Side-chain changes in a nanobody against a Methylomonas DUF7673 protein

An arginine on a loop, paired with aspartates of the starting nanobody, was the most distinctive residue of a largely helical site on a DUF7673 domain-containing protein from Methylomonas. All structures and all shifts in binding described here came from computation, with no measurement behind them.

Target sequence, possibly a single domain: MERFFRQIAEQDAERQTVTTVGLPALTRLAAVAERDTGQAGTVRAFLLSLYNGYRFPFNLTKLRGLDKALFDDCLAVLALDARATAKEIHHYLDNGDECFQRWAQGGAE

Starting nanobody: QVQLQESGGGLVQPGGSLRLSCAASGSISSDVVMGWYRQPPGKQREWVATISDAGIKAYADSVKGRFAISRDNAKNTVYLQMNDLKPEDTAVYYCNAFRGSRSSWGQGTQVTVSS

This is the structural model for those sequences.
Amino acid sequence: MERFFRQIAEQDAERQTVTTVGLPALTRLAAVAERDTGQAGTVRAFLLSLYNGYRFPFNLTKLRGLDKALFDDCLAVLALDARATAKEIHHYLDNGDECFQRWAQGGAE
Amino acid sequence: QVQLQESGGGLVQPGGSLRLSCAASGSISSDVVMGWYRQPPGKQREWVATISDAGIKAYADSVKGRFAISRDNAKNTVYLQMNDLKPEDTAVYYCNAFRGSRSSWGQGTQVTVSS
């Protein structure tokens, strides 16, 4: 019983930590994804793969081309998505459906 | 680095509203993601809301629908409109600016929600 409650408290602390770090990181990556330069294509493809991995497969080795700050934000967003798992990735953003659909459509054209 | 100064805190009854402002000493119009965090008494600092330089927003579930973040890049200012305030919203509210890998923090403004 005490070990079980301690494990629950530790899991809640992890979810709070990854959410606190991951949501600002997601917001920064989304801002980069709106741009049409340099590393924006890789960031957009990374976010789209979390949105729908079947439609948007992502080659993880493309992360090698990111500046450290963007790479760290990608790691934080992966932790948010995988360790908190509270929502679909686009639902964390206000108007996230619109943003991700725009990236999915504009990137093909 | 950007210097940040919060204002607008105070004492308010439950159900009331406050608008927090955060004035920045430099431009926030590009590459700067702005946010609000809060530290309740005796607890760790927790994230409240974030707004990108493109206007993309995210909110903590505990405040979604009640709080609204916005920015005025011409005035180098970010705002937090807080509606339907509850006792659990009592905290020191901190403004945060993130550029590159660096954070800048304000000194905080006290918000107290008490009947």

Numbering is sequential along each chain and follows no antibody scheme. All changes were made in the nanobody. Each variant was built on and compared with the reference, the best design so far, and its changes were kept only where stated.

1. T50F and F98L replaced Thr50 in CDR2, which lay against target Thr27, and Phe98 in CDR3, which lay against target Arg28. The variant was inferior by the score. Leu98 kept its partner, but Phe50 moved to target Leu23 and Pro24. Despite new contacts elsewhere, binder Asp31 lost its salt bridge to target Arg35. The bulky ring may have unsettled the fit, although neither change was isolated.

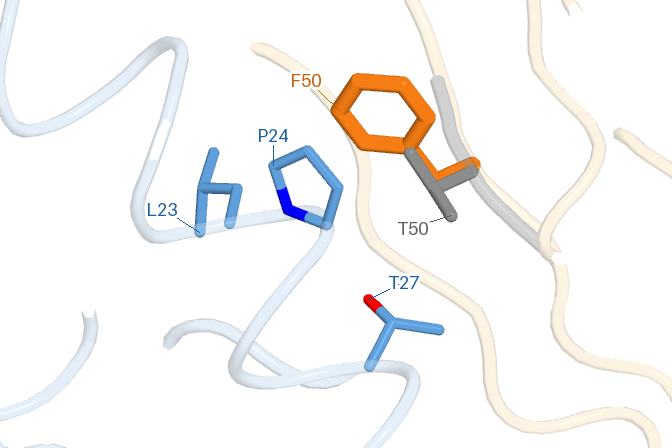
T50F beside target Leu23, Pro24 and Thr27, with the old side chain gray, the new one orange and the target's residues blue. Here and below, any dashes link polar atoms that lie close in one sampled model; the discussion ignores those that don't recur across predictions.

2. F98Q exchanged the ring resting on target Arg28 for an amide. The score was essentially unchanged. Gln98 still lay along the arginine and added a hydrogen bond to it, which perhaps offset the loss of aromatic surface.

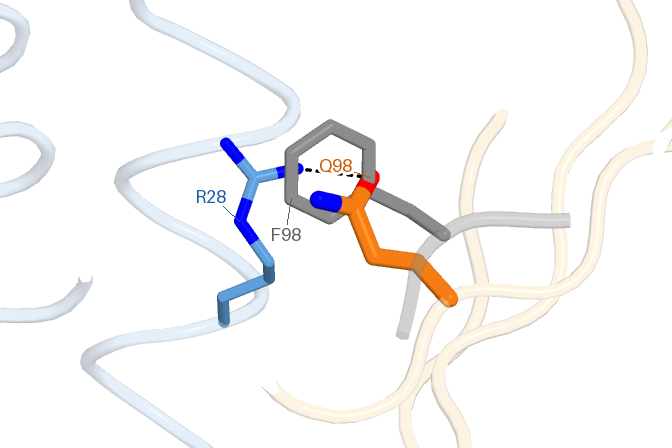
F98Q beside target Arg28.

3. S52G and D53P altered CDR2, where Ser52 contacted target Ala31 and Asp53 formed a salt bridge with target Arg35. Together they were expected to hurt. Gly52 only grazed target Thr27, and Pro53 rested on Ala31. The salt bridge disappeared, as did the backbone hydrogen bond from binder Lys57 to target Asp94, and new CDR3 contacts apparently did not compensate.

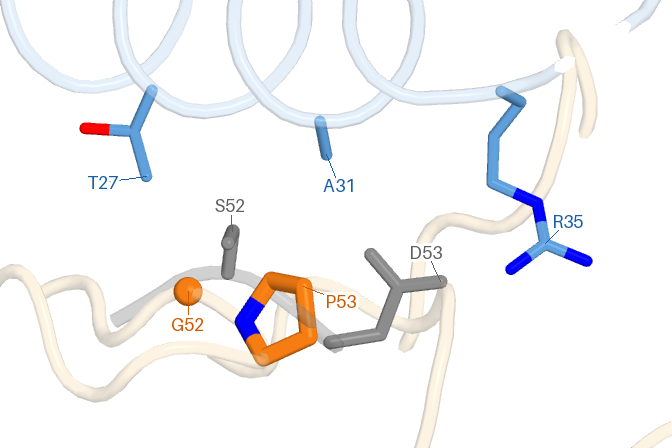
S52G and D53P with target Thr27, Ala31 and Arg35.

4. V33R replaced a CDR1 valine that sat against target Arg28. The variant was far inferior by the score. It could not be placed reliably on the target, possibly because a long, positive side chain crowded and repelled the target's arginine.

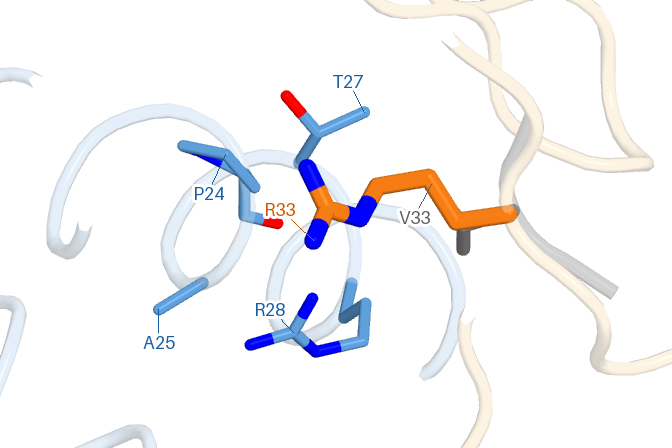
V33R, laid onto the reference pose, near target Pro24, Thr27 and Arg28.

5. S52R put arginine in place of the serine facing target Ala31. This was expected to hurt severely. No dependable binding mode emerged, suggesting too little room between CDR2 and the target helix.

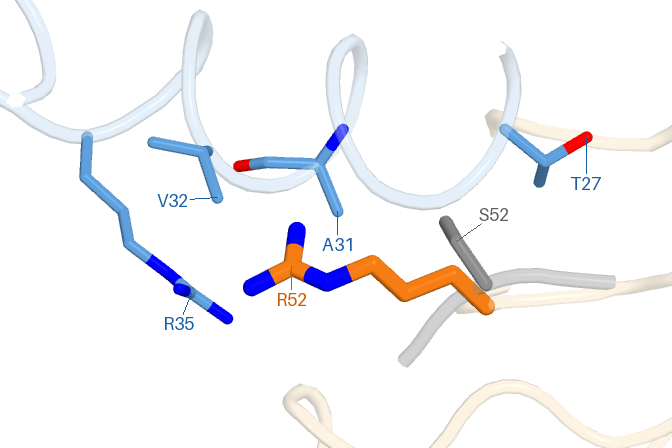
S52R, laid onto the reference pose, near target Thr27, Ala31 and Arg35.

6. D31L removed the CDR1 aspartate paired with target Arg35, while F98Y added a hydroxyl to the ring on target Arg28. The variant scored about level with the reference. Leu31 found no stable partner, whereas Tyr98 kept the packing and hydrogen-bonded to Arg28. A loss and a gain may have cancelled, or both may have been small.

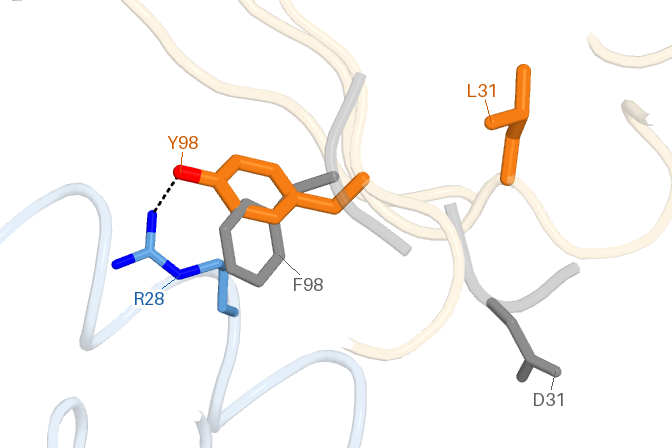
D31L and F98Y with target Arg28, the old binder laid onto the new pose.

7. A54S changed a CDR2 alanine that had no consistent contact with the target. The variant was superior by the score and became the reference. Ser54 made light contact with target Glu34. A hydroxyl plausibly suited this acidic neighbor, although so faint a contact explained little.

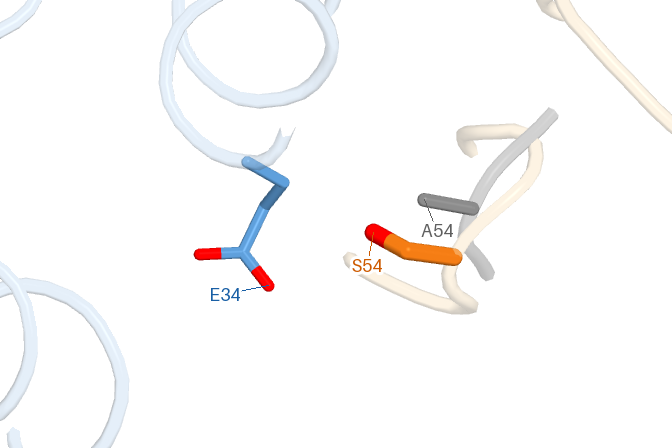
A54S beside target Glu34.

8. I56V and A58P both fell in CDR2. Ile56 nestled among target Ala30, Glu34, Leu93 and Cys99, and Ala58 brushed target Thr27, Tyr92 and Leu93. The pair was expected to hurt greatly, and the model gave no trustworthy placement. Valine may have underfilled the mostly nonpolar patch, or proline may have distorted the backbone next to binder Lys57.

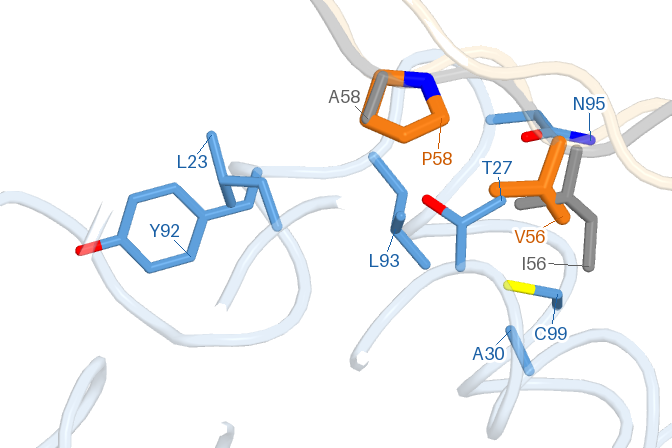
I56V and A58P, laid onto the reference pose, near target Thr27, Ala30, Leu93 and Cys99.

9. S52G, this time alone, removed the side chain that contacted target Ala31. It was expected to help, and the variant became the reference, retaining Ser54. Gly52 scarcely reached Ala31, so the gain probably came from relieved crowding or a freer backbone. This also pointed to D53P as the likely liability in variant 3.

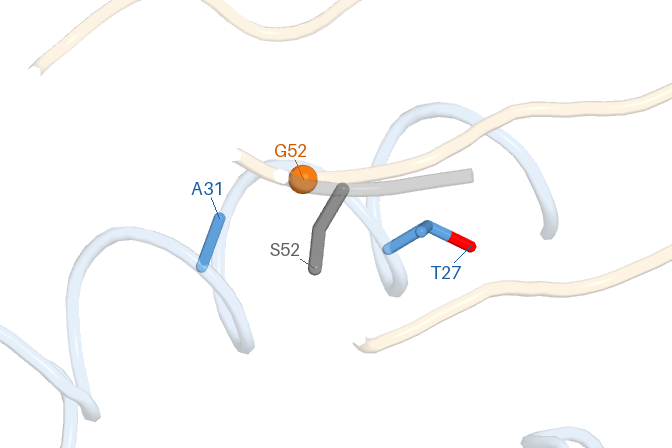
S52G near target Thr27 and Ala31.

10. G52N restored a side chain where glycine had just skimmed target Ala31. By the score, the result was far inferior. Asn52 pressed on Ala31 and hydrogen-bonded to the backbone of target Thr27, but binder Ser54 and Lys57 lost their packing on target Glu34 and Asp94, respectively. The added bulk probably propped the loop away.

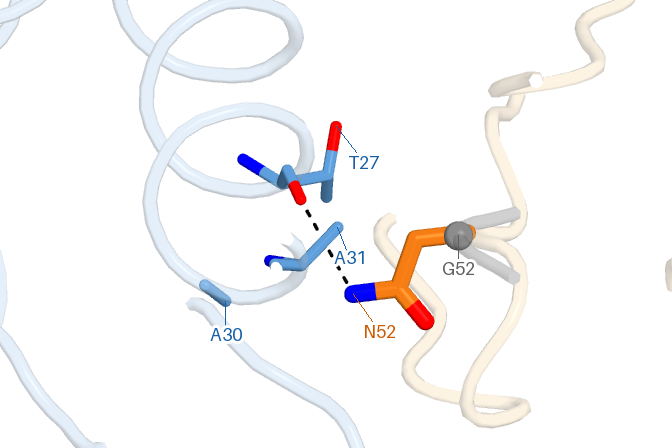
G52N with target Thr27, Ala30 and Ala31.

11. D53E lengthened the CDR2 acid paired with target Arg35. The score hardly moved. Glu53 preserved the salt bridge, while binder Asp31 traded its own for a hydrogen bond involving the backbone. The flexible arginine seemed to accept either acid at position 53.

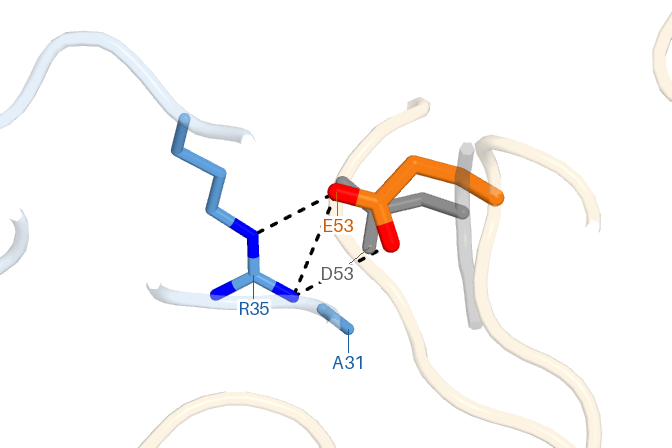
D53E with target Ala31 and Arg35.

12. D31Q neutralized the aspartate that lay against target Arg35 and paired with its charge, and G52R replaced the glycine next to target Ala31. The combination was expected to hurt badly. The complex could not be modelled with confidence, as in variant 5, so Arg52 was probably sufficient cause.

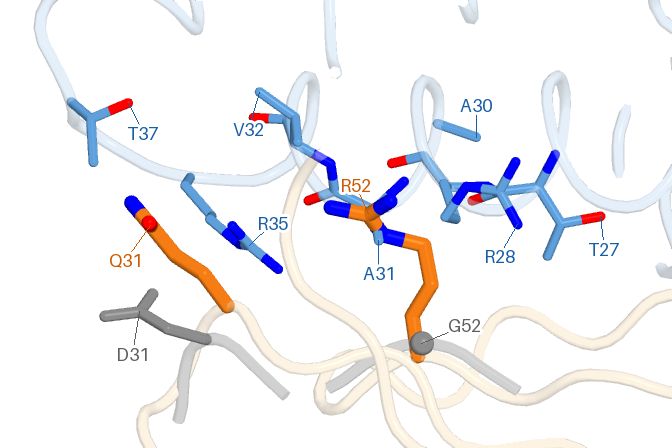
D31Q and G52R, laid onto the reference pose, near target Arg28, Ala31 and Arg35.

13. A58I enlarged the alanine lightly touching target Thr27, Tyr92 and Leu93. The variant proved far inferior by the score. Ile58 met target Leu23 and the nanobody shifted, so that its Ile56 left target Ala30 and Cys99 and its Ser54 left target Glu34. The branched side chain apparently did not fit the original space.

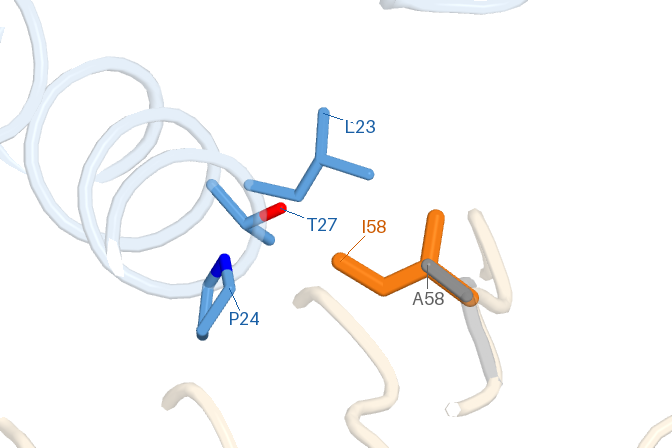
A58I with target Leu23, Pro24 and Thr27, the old binder laid onto the new pose.

14. K57Y replaced the CDR2 lysine that lay against target Asp94 and shared a backbone hydrogen bond with it. S101L replaced a CDR3 serine that grazed target Ala69. These changes were expected to hurt substantially. Tyr57 kept the Asp94 contacts and also engaged target Asn95, while Leu101 settled on target Asp67 and Ala69. The added contacts did not explain the decline, though losing a positive charge near Asp94 may have contributed.

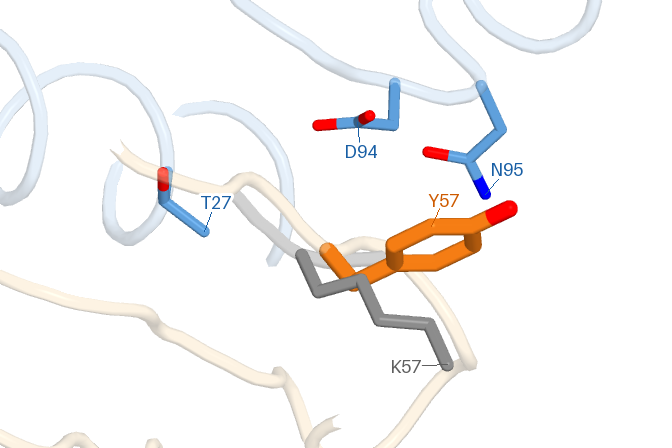
K57Y with target Thr27, Asp94 and Asn95.

15. D31L again removed the CDR1 partner of target Arg35, now with S101N at the serine bordering target Ala69. The score marked this variant as far inferior. Leu31 only brushed Arg35, and Asn101 only brushed target Asp67 and Ala69. Because D31L had been tolerated in variant 6, the lost salt bridge was an incomplete explanation, and Asn101 or the different background may have mattered.

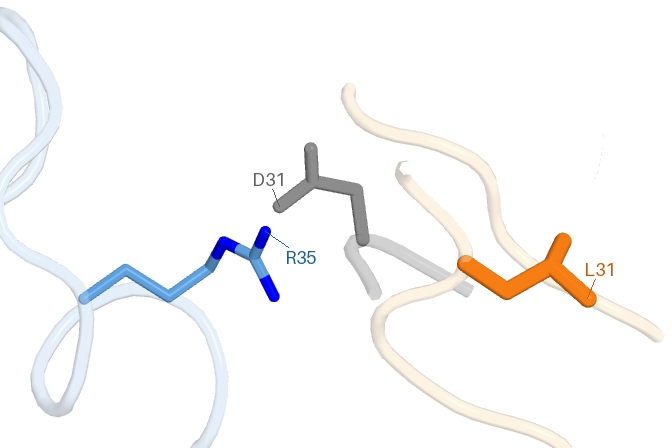
D31L beside target Arg35.

16. F98Y and S101G changed the CDR3 ring on target Arg28 and the serine near target Ala69. This variant was superior by the score, and both changes joined Gly52 and Ser54 in the reference. The contacts stayed much the same, and Tyr98 showed no hydrogen bond this time. A more polar ring or a more flexible loop could have helped, but the two effects were not separated.

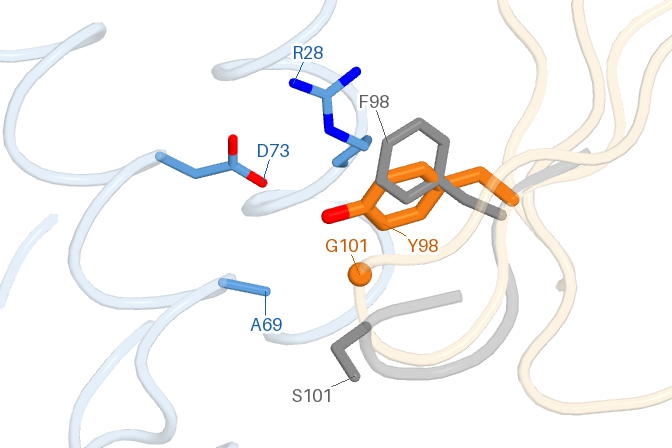
F98Y and S101G with target Arg28, Ala69 and Asp73.

17. G100Y placed a large ring at a CDR3 position with no lasting target contact. It was expected to make little difference. Tyr100 likewise found no partner, presumably because it lay outside the interface.

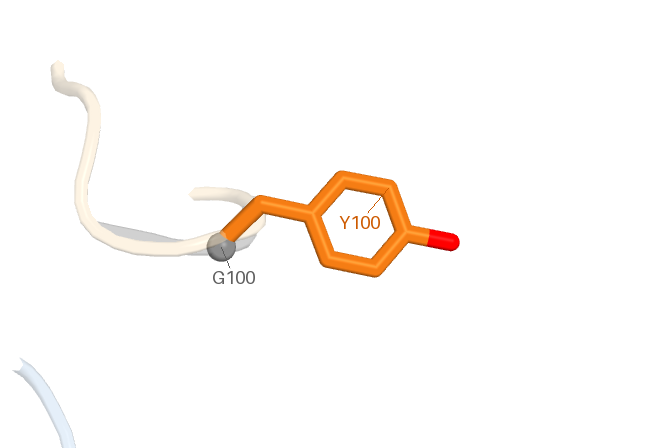
G100Y, with no target residue close enough to be drawn.

18. V33H replaced the valine on target Arg28, and K57Y again replaced the lysine on target Asp94. Relative to the reference, the variant was far inferior by the score. His33 remained on Arg28, and Tyr57 kept the backbone bond and reached target Asn95, while binder Asp31 lost its packing on target Arg35. Tyr57 was shared with variant 14 and was therefore suspect, but it was never tested alone.

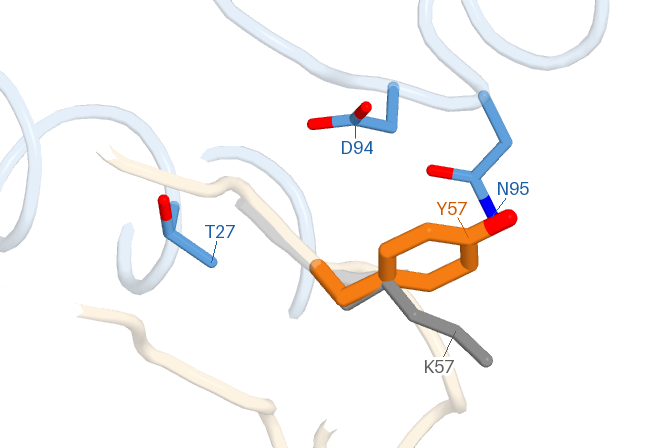
K57Y with target Thr27, Asp94 and Asn95.

19. I56F substituted a ring for the isoleucine lodged among target Ala30, Ala31, Leu93 and Cys99. The change was expected to hurt markedly. Phe56 kept those neighbors and added target Thr27, but binder Lys57 no longer packed against target Asp94. The ring probably overfilled the patch and disturbed the adjoining residue.

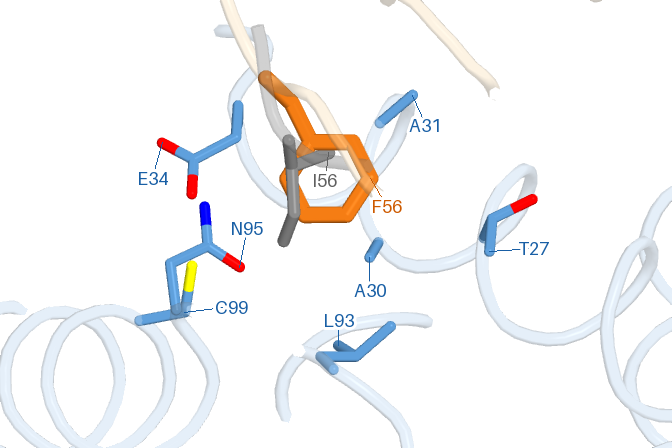
I56F among target Thr27, Ala30, Ala31, Leu93 and Cys99.

Variant 16 was the best design overall, carrying S52G, A54S, F98Y and S101G. It was far superior to the starting nanobody by the score, and its interface was predicted with confidence.

Final nanobody: QVQLQESGGGLVQPGGSLRLSCAASGSISSDVVMGWYRQPPGKQREWVATIGDSGIKAYADSVKGRFAISRDNAKNTVYLQMNDLKPEDTAVYYCNAYRGGRSSWGQGTQVTVSS

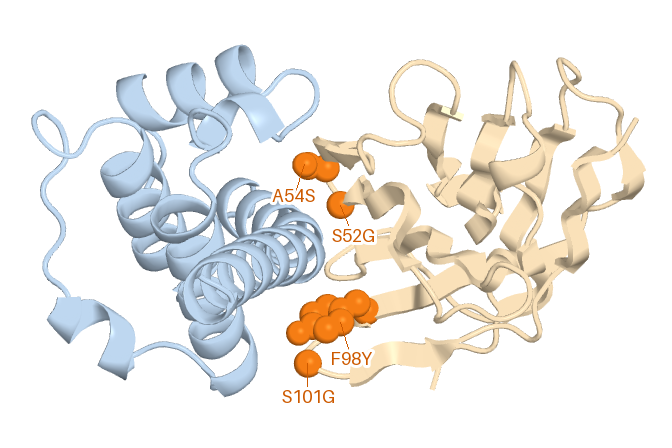
The final complex, with the target pale blue, the binder pale orange and the side chains that differ from the start as orange spheres.

The predictions favored a CDR2 fitted closely to the target. Binder Ile56 filled the patch formed by target Ala30, Ala31, Leu93 and Cys99, and Lys57 held target Asp94 through backbone pairing and side-chain packing. Small residues were preferred around them: glycine at 52, serine at 54 beside target Glu34, and Thr50 and Ala58 against target Thr27. Framework Trp47, which was never varied, covered target Leu23 and Pro24.

At the target's arginines, the models favored aspartate or glutamate at binder position 53 for Arg35, with less certain support for Asp31. Arg28 was best met by a compact Val33 and by tyrosine at 98, the latter alongside Gly101. The predictions argued against bulk at 52, 56 or 58 and against arginine at 33. Proline at 53, tyrosine at 57 and larger residues at 50 or 101 were also disfavored, though only in combinations. Extra contacts were not expected to help when they displaced those that seated CDR2.